A methionine on a surface helix, just ahead of a loop of alternating acidic residues and leucines, marked the site on this target, a glycoside hydrolase family 19 catalytic domain-containing protein. Every structure and binding outcome described here was computed, and none was measured at the bench.

Target sequence: MELQTFQRATGTSVKLAARWAAPVSLAMSEFGISTPERQAAFLAQIGHESDGFATAQEYASGAAYDTGAKAIALGNTPEADGDGQRYKGRGLIQITGHRNYVLCGMALELDLLEHPELLLEPINAARSAGWYWKNSGCNALADRGDFVGLTRVINGGTNGLADRQSRWKQAKAALGV

The starting design was a helical minibinder of 73 residues: MSKIWQKMVKLMDAFFAFRSGKNPNLEDFEKRLKAIENLDGADFAGESEAFRKIVRKLAKKLRKALDRLKKRQ

Co-folded model of the target and the binder:
């Protein structure tokens, strides 16, 4: 995807587009995000998850993921042992939790257990998003135009659906769909 | 994905199912863990060195977790 097309599709500044256009384009190619329909939906979802491509790390400390039901749902230990902080959301789609870091690391051939910060590198941040998208069956949902279904898969609910839909409209216009 | 990847996915599912407490199966988790621990160089033929290192690191971490869980019983 050319830099200017990426910038129009995502609404990013020149600086952010220069940082992310190439890593994201390579990740889309690697994970079969190959049609304008798939690309528009993918760019919208990762745009929401990354706060407009401004960050690849969640703003909170991750302490809320160390204990209780959230820790269990993410595959972290239920004890306050730092797993929530260590495996807090990273990458353009916010890979979160011990289980997802293990599976992502195996799929990308990165040691994310010992080096979770590797998901902050642009290439790795983009590849993790592409992997999660494909591994979750999102290409088929995008092909059907099931954007609400995509939001549920990525978010676990419909949080931020209005923003995601606004980004989707922009991305579709830029990609001619 | 490789046959080893598929074994790793099943091992991780067994681990998280056991930790959830709803259907604990220590024998299934340990069986799957032993299958990974017993892999040798021939089993990793055609896999990258990075993948091999990740699998071995994970197996060691899961063994420590299993030993800790056995002490709670």
């Amino acid at each position: 995807m050319e830099l200017q097309t990426f910038q129009r599709a995502t609404g990013t500044s020149v600086k952010l587009a220069a940082r992310w256009a190439a890593p994201v384009s390579l990740a889309m190619s690697e994970f079969g995000i190959s049609t304008p329909e798939r690309q528009a939906a993918f760019l919208a979802q990762i745009g929401h998850e990354s706060d407009g491509f401004a960050t690849a790390q969640e703003y909170a400390s991750g302490a809320a993921y160390d204990t209780g039901a959230k820790a269990i749902a993410l595959g972290n230990t239920p004890e306050a042992d730092g797993d929530g902080q260590r495996y807090k959301g990273r990458g353009l789609i916010q890979i979160t939790g011990h289980r997802n870091y293990v599976l992502c690391g195996m799929a990308l051939e990165l040691d994310l257990l010992e080096h979770p910060e590797l998901l902050l590198e642009p290439i790795n941040a983009a590849r993790s998003a592409g992997w999660y998208w494909k591994n979750s069956g999102c290409n088929a949902l995008a092909d059907r135009g099931d954007f609400v279904g995509l939001t549920r898969v990525i978010n676990g609910g419909t949080n931020g659906l209005a923003d995601r839909q606004s980004r989707w409209k922009q991305a579709k216009a830029a990609l001619g769909v | 994905m490789s046959k080893i990847w598929q074994k790793m996915v099943k091992l991780m599912d067994a681990f998280f199912a056991f930790r959830s407490g709803k259907n604990p199966n220590l024998e299934d988790f340990e069986k799957r863990l032993k299958a990974i621990e017993n892999l040798d160089g021939a089993d990793f033929a055609g896999e990258s060195e990075a993948f091999r290192k990740i699998v071995r690191k994970l197996a060691k971490k899961l063994r420590k977790a299993l030993d800790r869980l056995k002490k709670r019983q």

It could not be placed on the target with any confidence. Each variant was compared with the parent, meaning the best design up to that point, and all swaps were in the binder.

D13G/I54V came out behind in the prediction. It removed a side chain from the first helix and shortened one in the third. Glycine tends to destabilize helices, but neither design had a reliable pose, so contacts could not explain the loss.

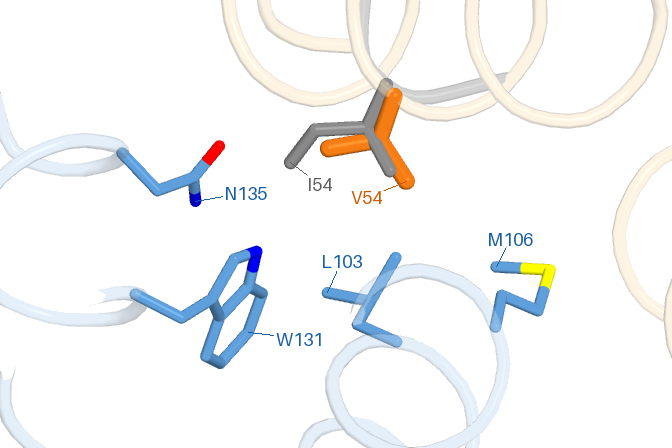
I54V near target L103, M106, W131 and N135, with the old binder overlaid on the new pose, the old side chain gray, the new one orange and target residues blue. These views use one predicted model apiece and draw its polar contacts as dashes; some don't hold up in repeat predictions, and the text doesn't count them.

With L58A, predicted affinity rose sharply. Where there had been no trustworthy pose, A58 in the third helix now rested against target V102. Leucine may have been too bulky to let the two helices approach, whereas a methyl group left room. This variant became the parent.

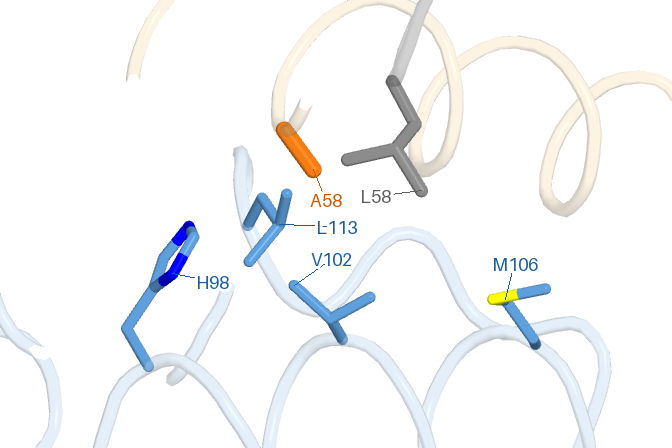
L58A with target H98, V102, M106 and L113.

V9A/K61H left predicted affinity about where it was. In the first helix, A9 touched target L103 as valine had. In the third, H61 gave up lysine's salt bridges to target D81 and D83 and its packing on T77, but hydrogen-bonded to H98. Binder W5 and M8 also gained contacts, so gains may have offset losses. The parent stayed.

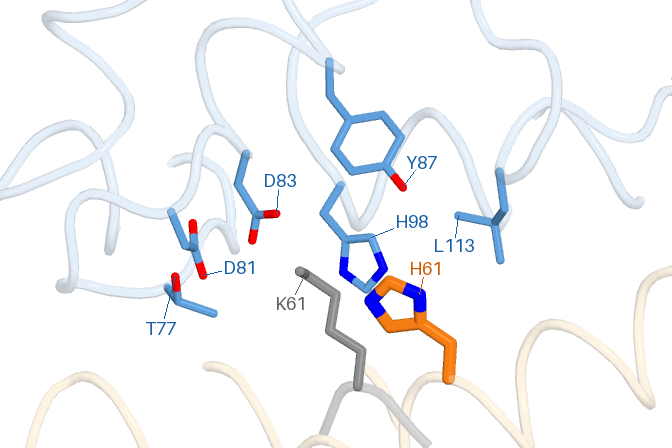
K61H with target T77, D81, D83, Y87, H98 and L113.

I54V, now on its own, had a positive predicted effect and was carried forward. Valine touched the same target residues as isoleucine, V102, G105, M106, D111 and L113, while binder K53 newly packed on D111. One carbon fewer probably let the third helix settle more snugly into this largely nonpolar hollow.

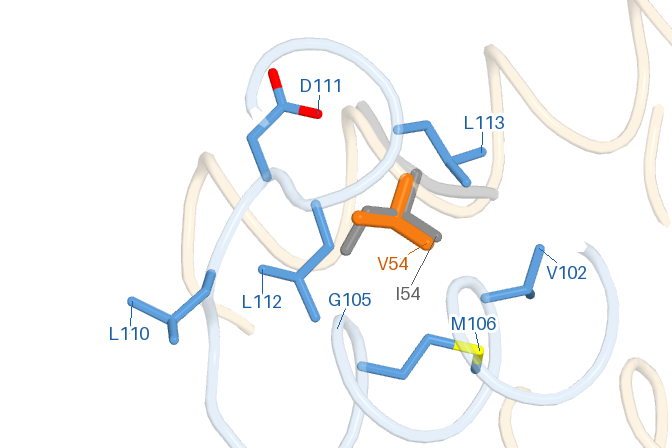
I54V with target V102, G105, M106, D111 and L113.

Predicted affinity fell steeply with V9M/V54I. M9 only grazed target L103, against which valine had packed. The restored isoleucine lost target V102 and L113 and met E109 and L110 instead, suggesting a displaced helix. New polar contacts to target E109 and E79 did not make up for it. The isoleucine had already lost to valine, but methionine's share could not be separated.

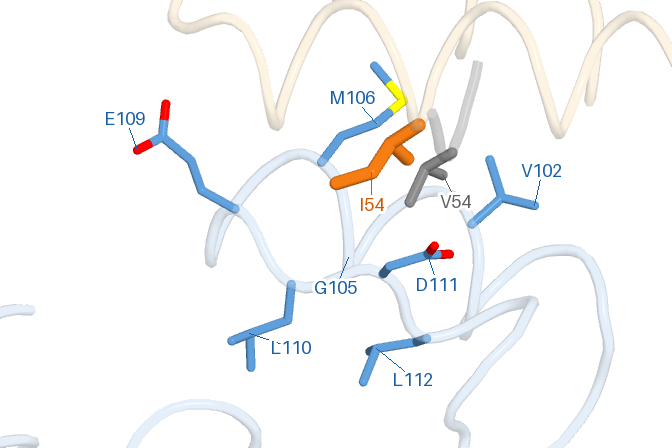
V54I with target V102, G105, M106, E109, L110 and D111.

F16V/S48T came out ahead in the prediction, and both swaps were kept. F16, in the first helix, had packed on target I72 and A73; valine only brushed these, along with G75 and R99. T48, in the loop before the third helix, lay against target E109 as serine had. The contacts did not explain the gain or assign it to either swap.

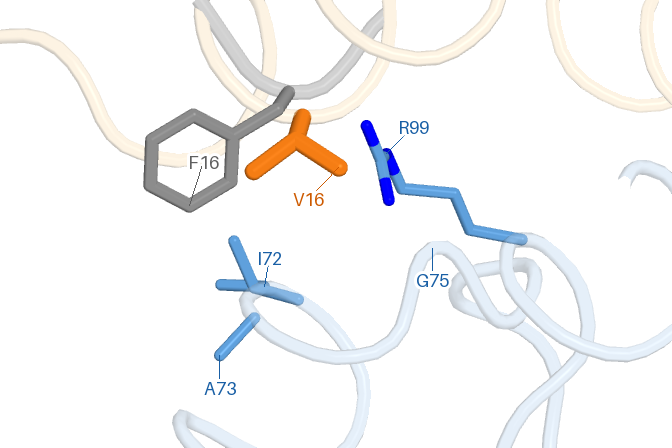
F16V with target I72, A73, G75 and R99.

The predicted effect of F51Y/V54A was strongly negative. Y51, in the third helix, kept phenylalanine's contact with target M106, but A54 made only faint contact with V102, M106 and L113 and lost G105 and D111. An underfilled hollow seemed the likelier cause, although the alanine was not tested alone.

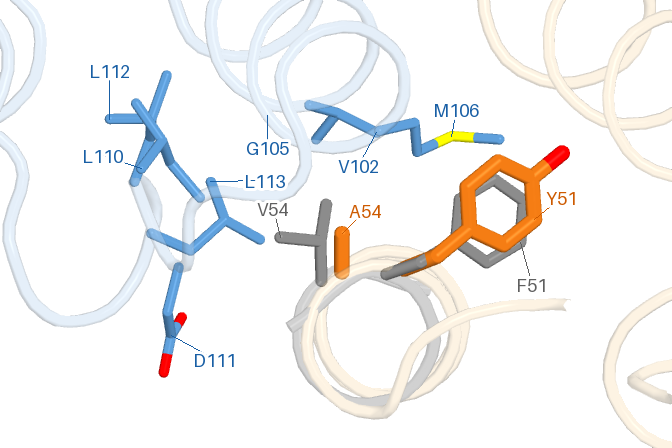
V54A and F51Y with target V102, G105, M106, D111 and L113.

K22R made no real difference to the prediction and was not kept. Neither side chain at this binder loop position held a steady target contact, and the charge was unchanged.

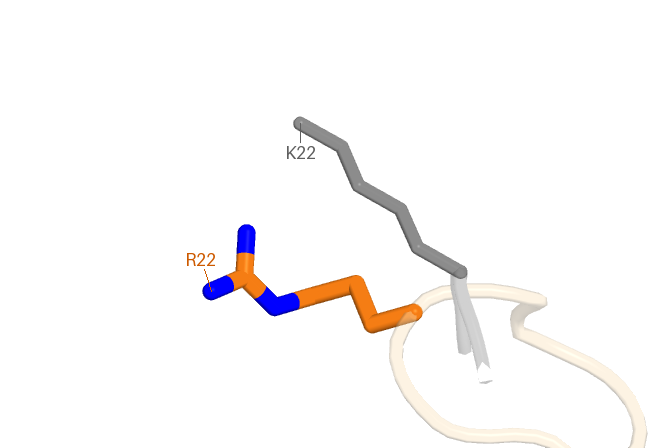
K22R, with no target residue close enough to draw.

V9I/F51W came out far behind in the prediction. I9 merely skimmed target R99 and L103, losing valine's firmer packing on L103. W51 still packed on target M106 and added a hydrogen bond to its backbone, but binder A50 lost contact with E109. Either larger side chain might have pushed the surfaces apart.

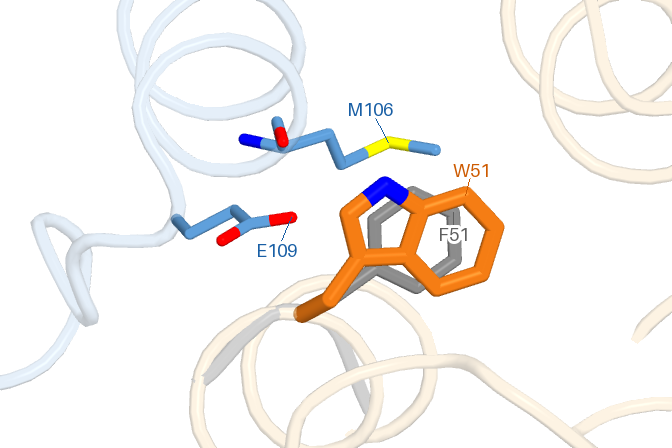
F51W with target M106 and E109.

Predicted affinity held level with R72K, near the end of the binder's third helix. Neither residue steadily reached the target. Binder V16 gained packing on target A73 without evident benefit, and the parent was retained.

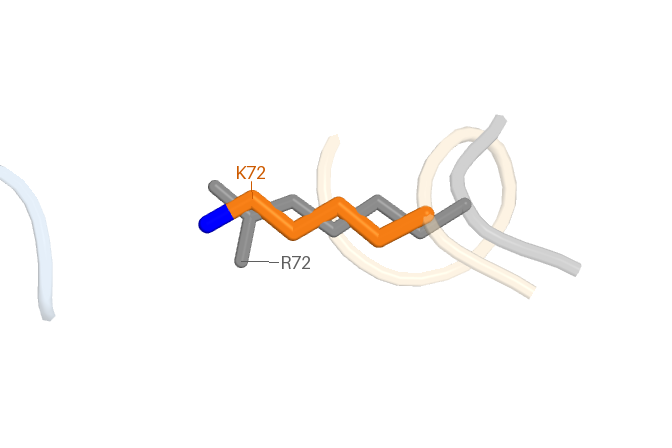
R72K, with no target residue within drawing range.

M12V/F51Y raised predicted affinity and became the parent. In the first helix, M12 had lain across target H98, R99 and V102, whereas valine sat on R99 and L103. A compact side chain may have fitted better against that helix. Y51 again kept the ring contact with target M106. Neither swap could claim the gain alone, but tyrosine was evidently tolerable here, adding to the suspicion against V54A.

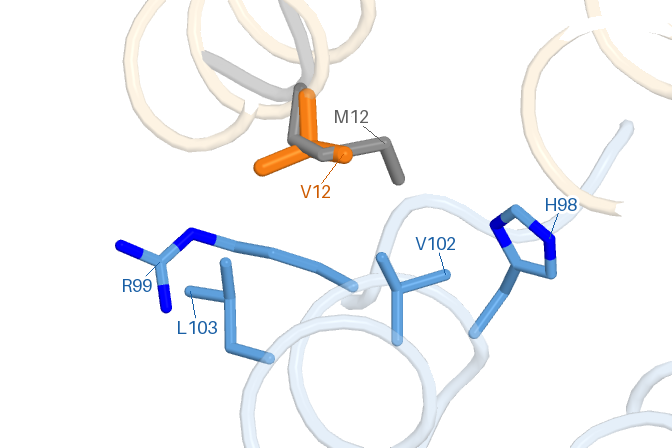
M12V with target H98, R99, V102 and L103.

K61H by itself had a negative predicted effect. Lysine had packed on target H98 and formed a salt bridge with D83. Histidine hydrogen-bonded to target Y87 and H98 and touched L113, while binder A50 came away from L110 and D111. A shorter, mostly neutral side chain apparently replaced the salt bridge imperfectly; the earlier tie had involved another parent and an accompanying swap.

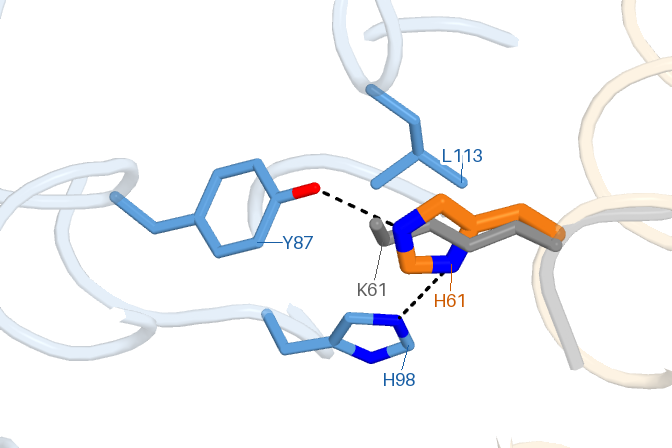
K61H with target Y87, H98 and L113, the old binder overlaid on the new pose.

L62M sent predicted affinity down sharply. Leucine, in the third helix, had made no steady target contact. Methionine reached target H98, but binder A50 lost L110 and D111, and binder K53 lost D111. The swap may have tilted the helix or disturbed the binder's own packing.

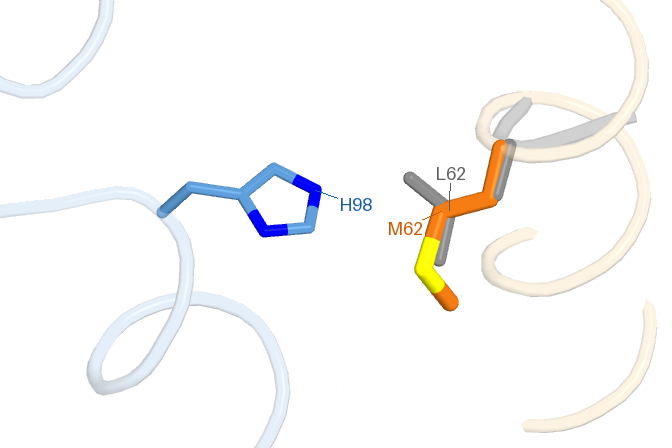
L62M with target H98, the old binder overlaid on the new pose.

W5Q/L26V fell behind in the prediction. Near the start of the first helix, W5 had covered target L103, M106, A107 and W131, of which glutamine retained only M106. Position 26, in the second helix, had no steady target contact either way. Losing a broad ring from a hydrophobic patch was the plausible cause, though an effect of L26V on the fold remained possible.

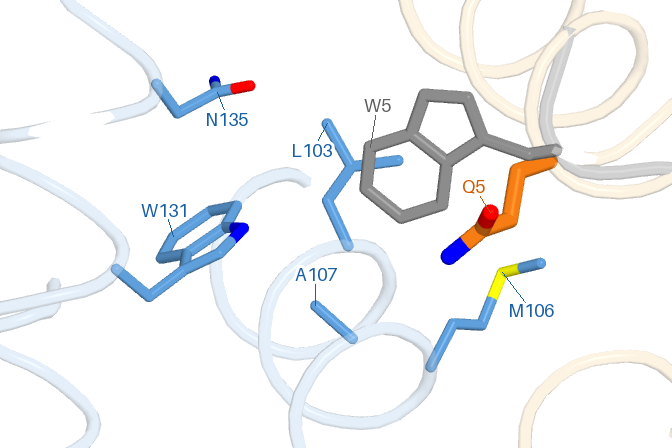
W5Q with target L103, M106, A107, W131 and N135.

For A50R/K61H, predicted affinity fell. A50, early in the third helix, had nestled against target E109, L110 and D111. Arginine formed a salt bridge with E109 but lost the other two. H61 exchanged target D83 and H98 for L113, and binder F15 and R19 lost G75 and I72, respectively. The new charge pair apparently did not cover these losses.

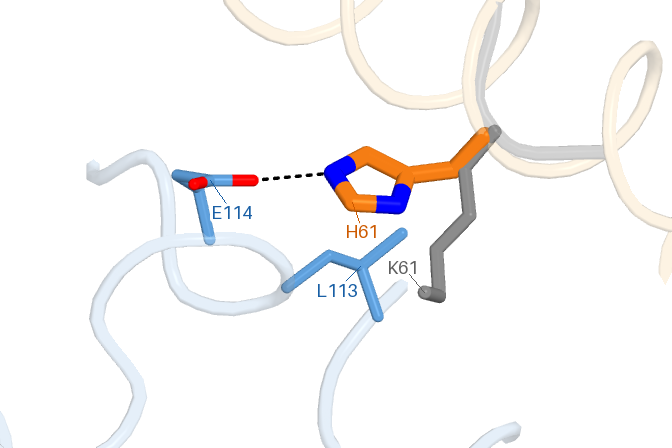
K61H with target L113 and E114, the old binder overlaid on the new pose.

K22R/A50R had a large negative predicted effect. R22 again had no steady target contact. R50 packed only on target E109, with no salt bridge, and binder V54 lost D111 and L113. Since K22R had been neutral earlier, suspicion fell on position 50.

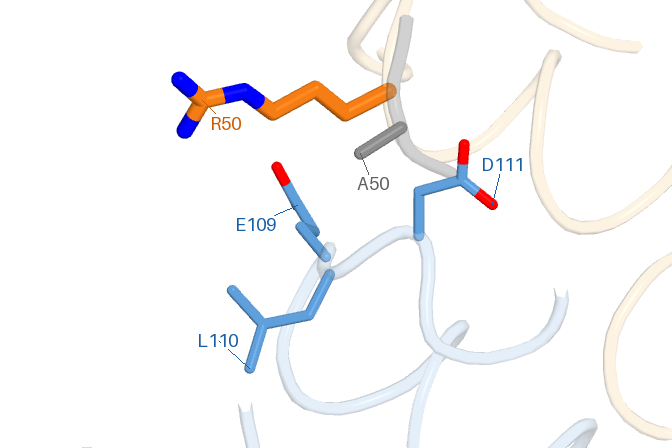
A50R with target E109, L110 and D111.

A50R alone also came out far behind in the prediction, bearing that out. Arginine again touched only target E109, and binder V54 lost V102, D111 and L113. Although the target loop was acidic, the long side chain seemed to prop the helix away from it. The milder loss alongside K61H, where R50 did form a salt bridge, showed that these effects did not simply add.

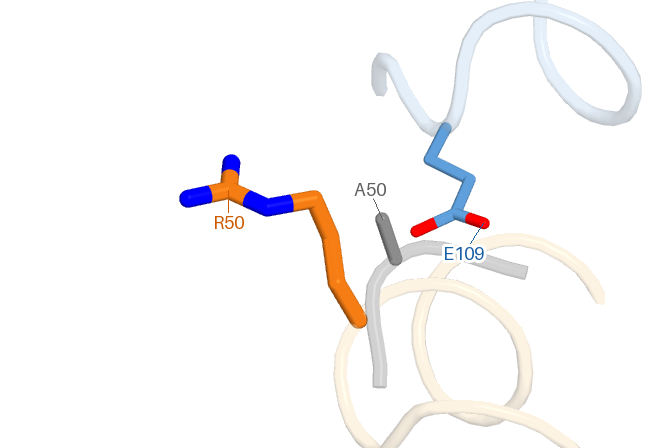
A50R with target E109, the old binder overlaid on the new pose.

The best design was therefore the M12V/F51Y variant, which also carried L58A, I54V, F16V and S48T. It came out far ahead of the start in the prediction, with a confidently modelled interface.

Final sequence: MSKIWQKMVKLVDAFVAFRSGKNPNLEDFEKRLKAIENLDGADFAGETEAYRKVVRKAAKKLRKALDRLKKRQ

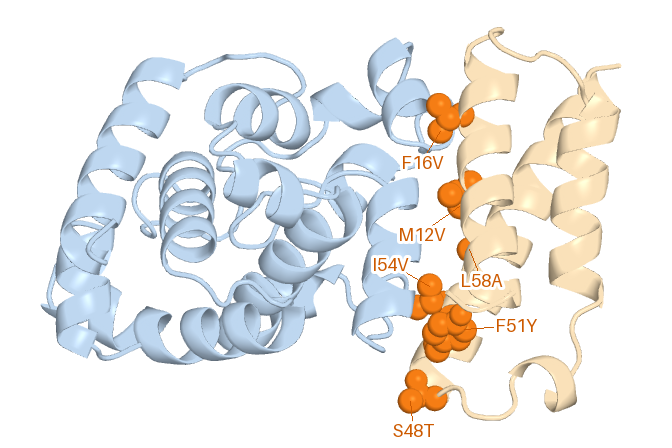
The whole final complex, with the target pale blue, the binder pale orange and the side chains that differ from the start as orange spheres.

The predictions favored two binder helices lying close against the target's nonpolar V102, L103 and M106. In the third helix, that meant small side chains: alanine at 58 against V102, valine at 54 in the hollow beside L113, and alanine at 50 against the E109–D111 loop. Target M106 was surrounded by binder W5, M8, Y51, V54 and V55, with the large ring of W5 extending to W131. Valines at binder positions 9 and 12 covered target L103, although the evidence for them came only from paired swaps.

Charged residues bordered this core. Binder K61 paired with target D83, and lysine was preferred to histidine there. Binder D13 paired with target R99, K57 with D111 and E114, and R68 with E79, though none of those pairs was tested in isolation.

The predictions argued against extra bulk at binder positions 50, 54 and 58 and against methionine at 62. Less certainly, they disfavored alanine at 54, larger residues at 9, tryptophan at 51 and the loss of W5. Above all, they favored keeping the third helix closely seated over adding a hydrogen bond or salt bridge at the expense of that fit.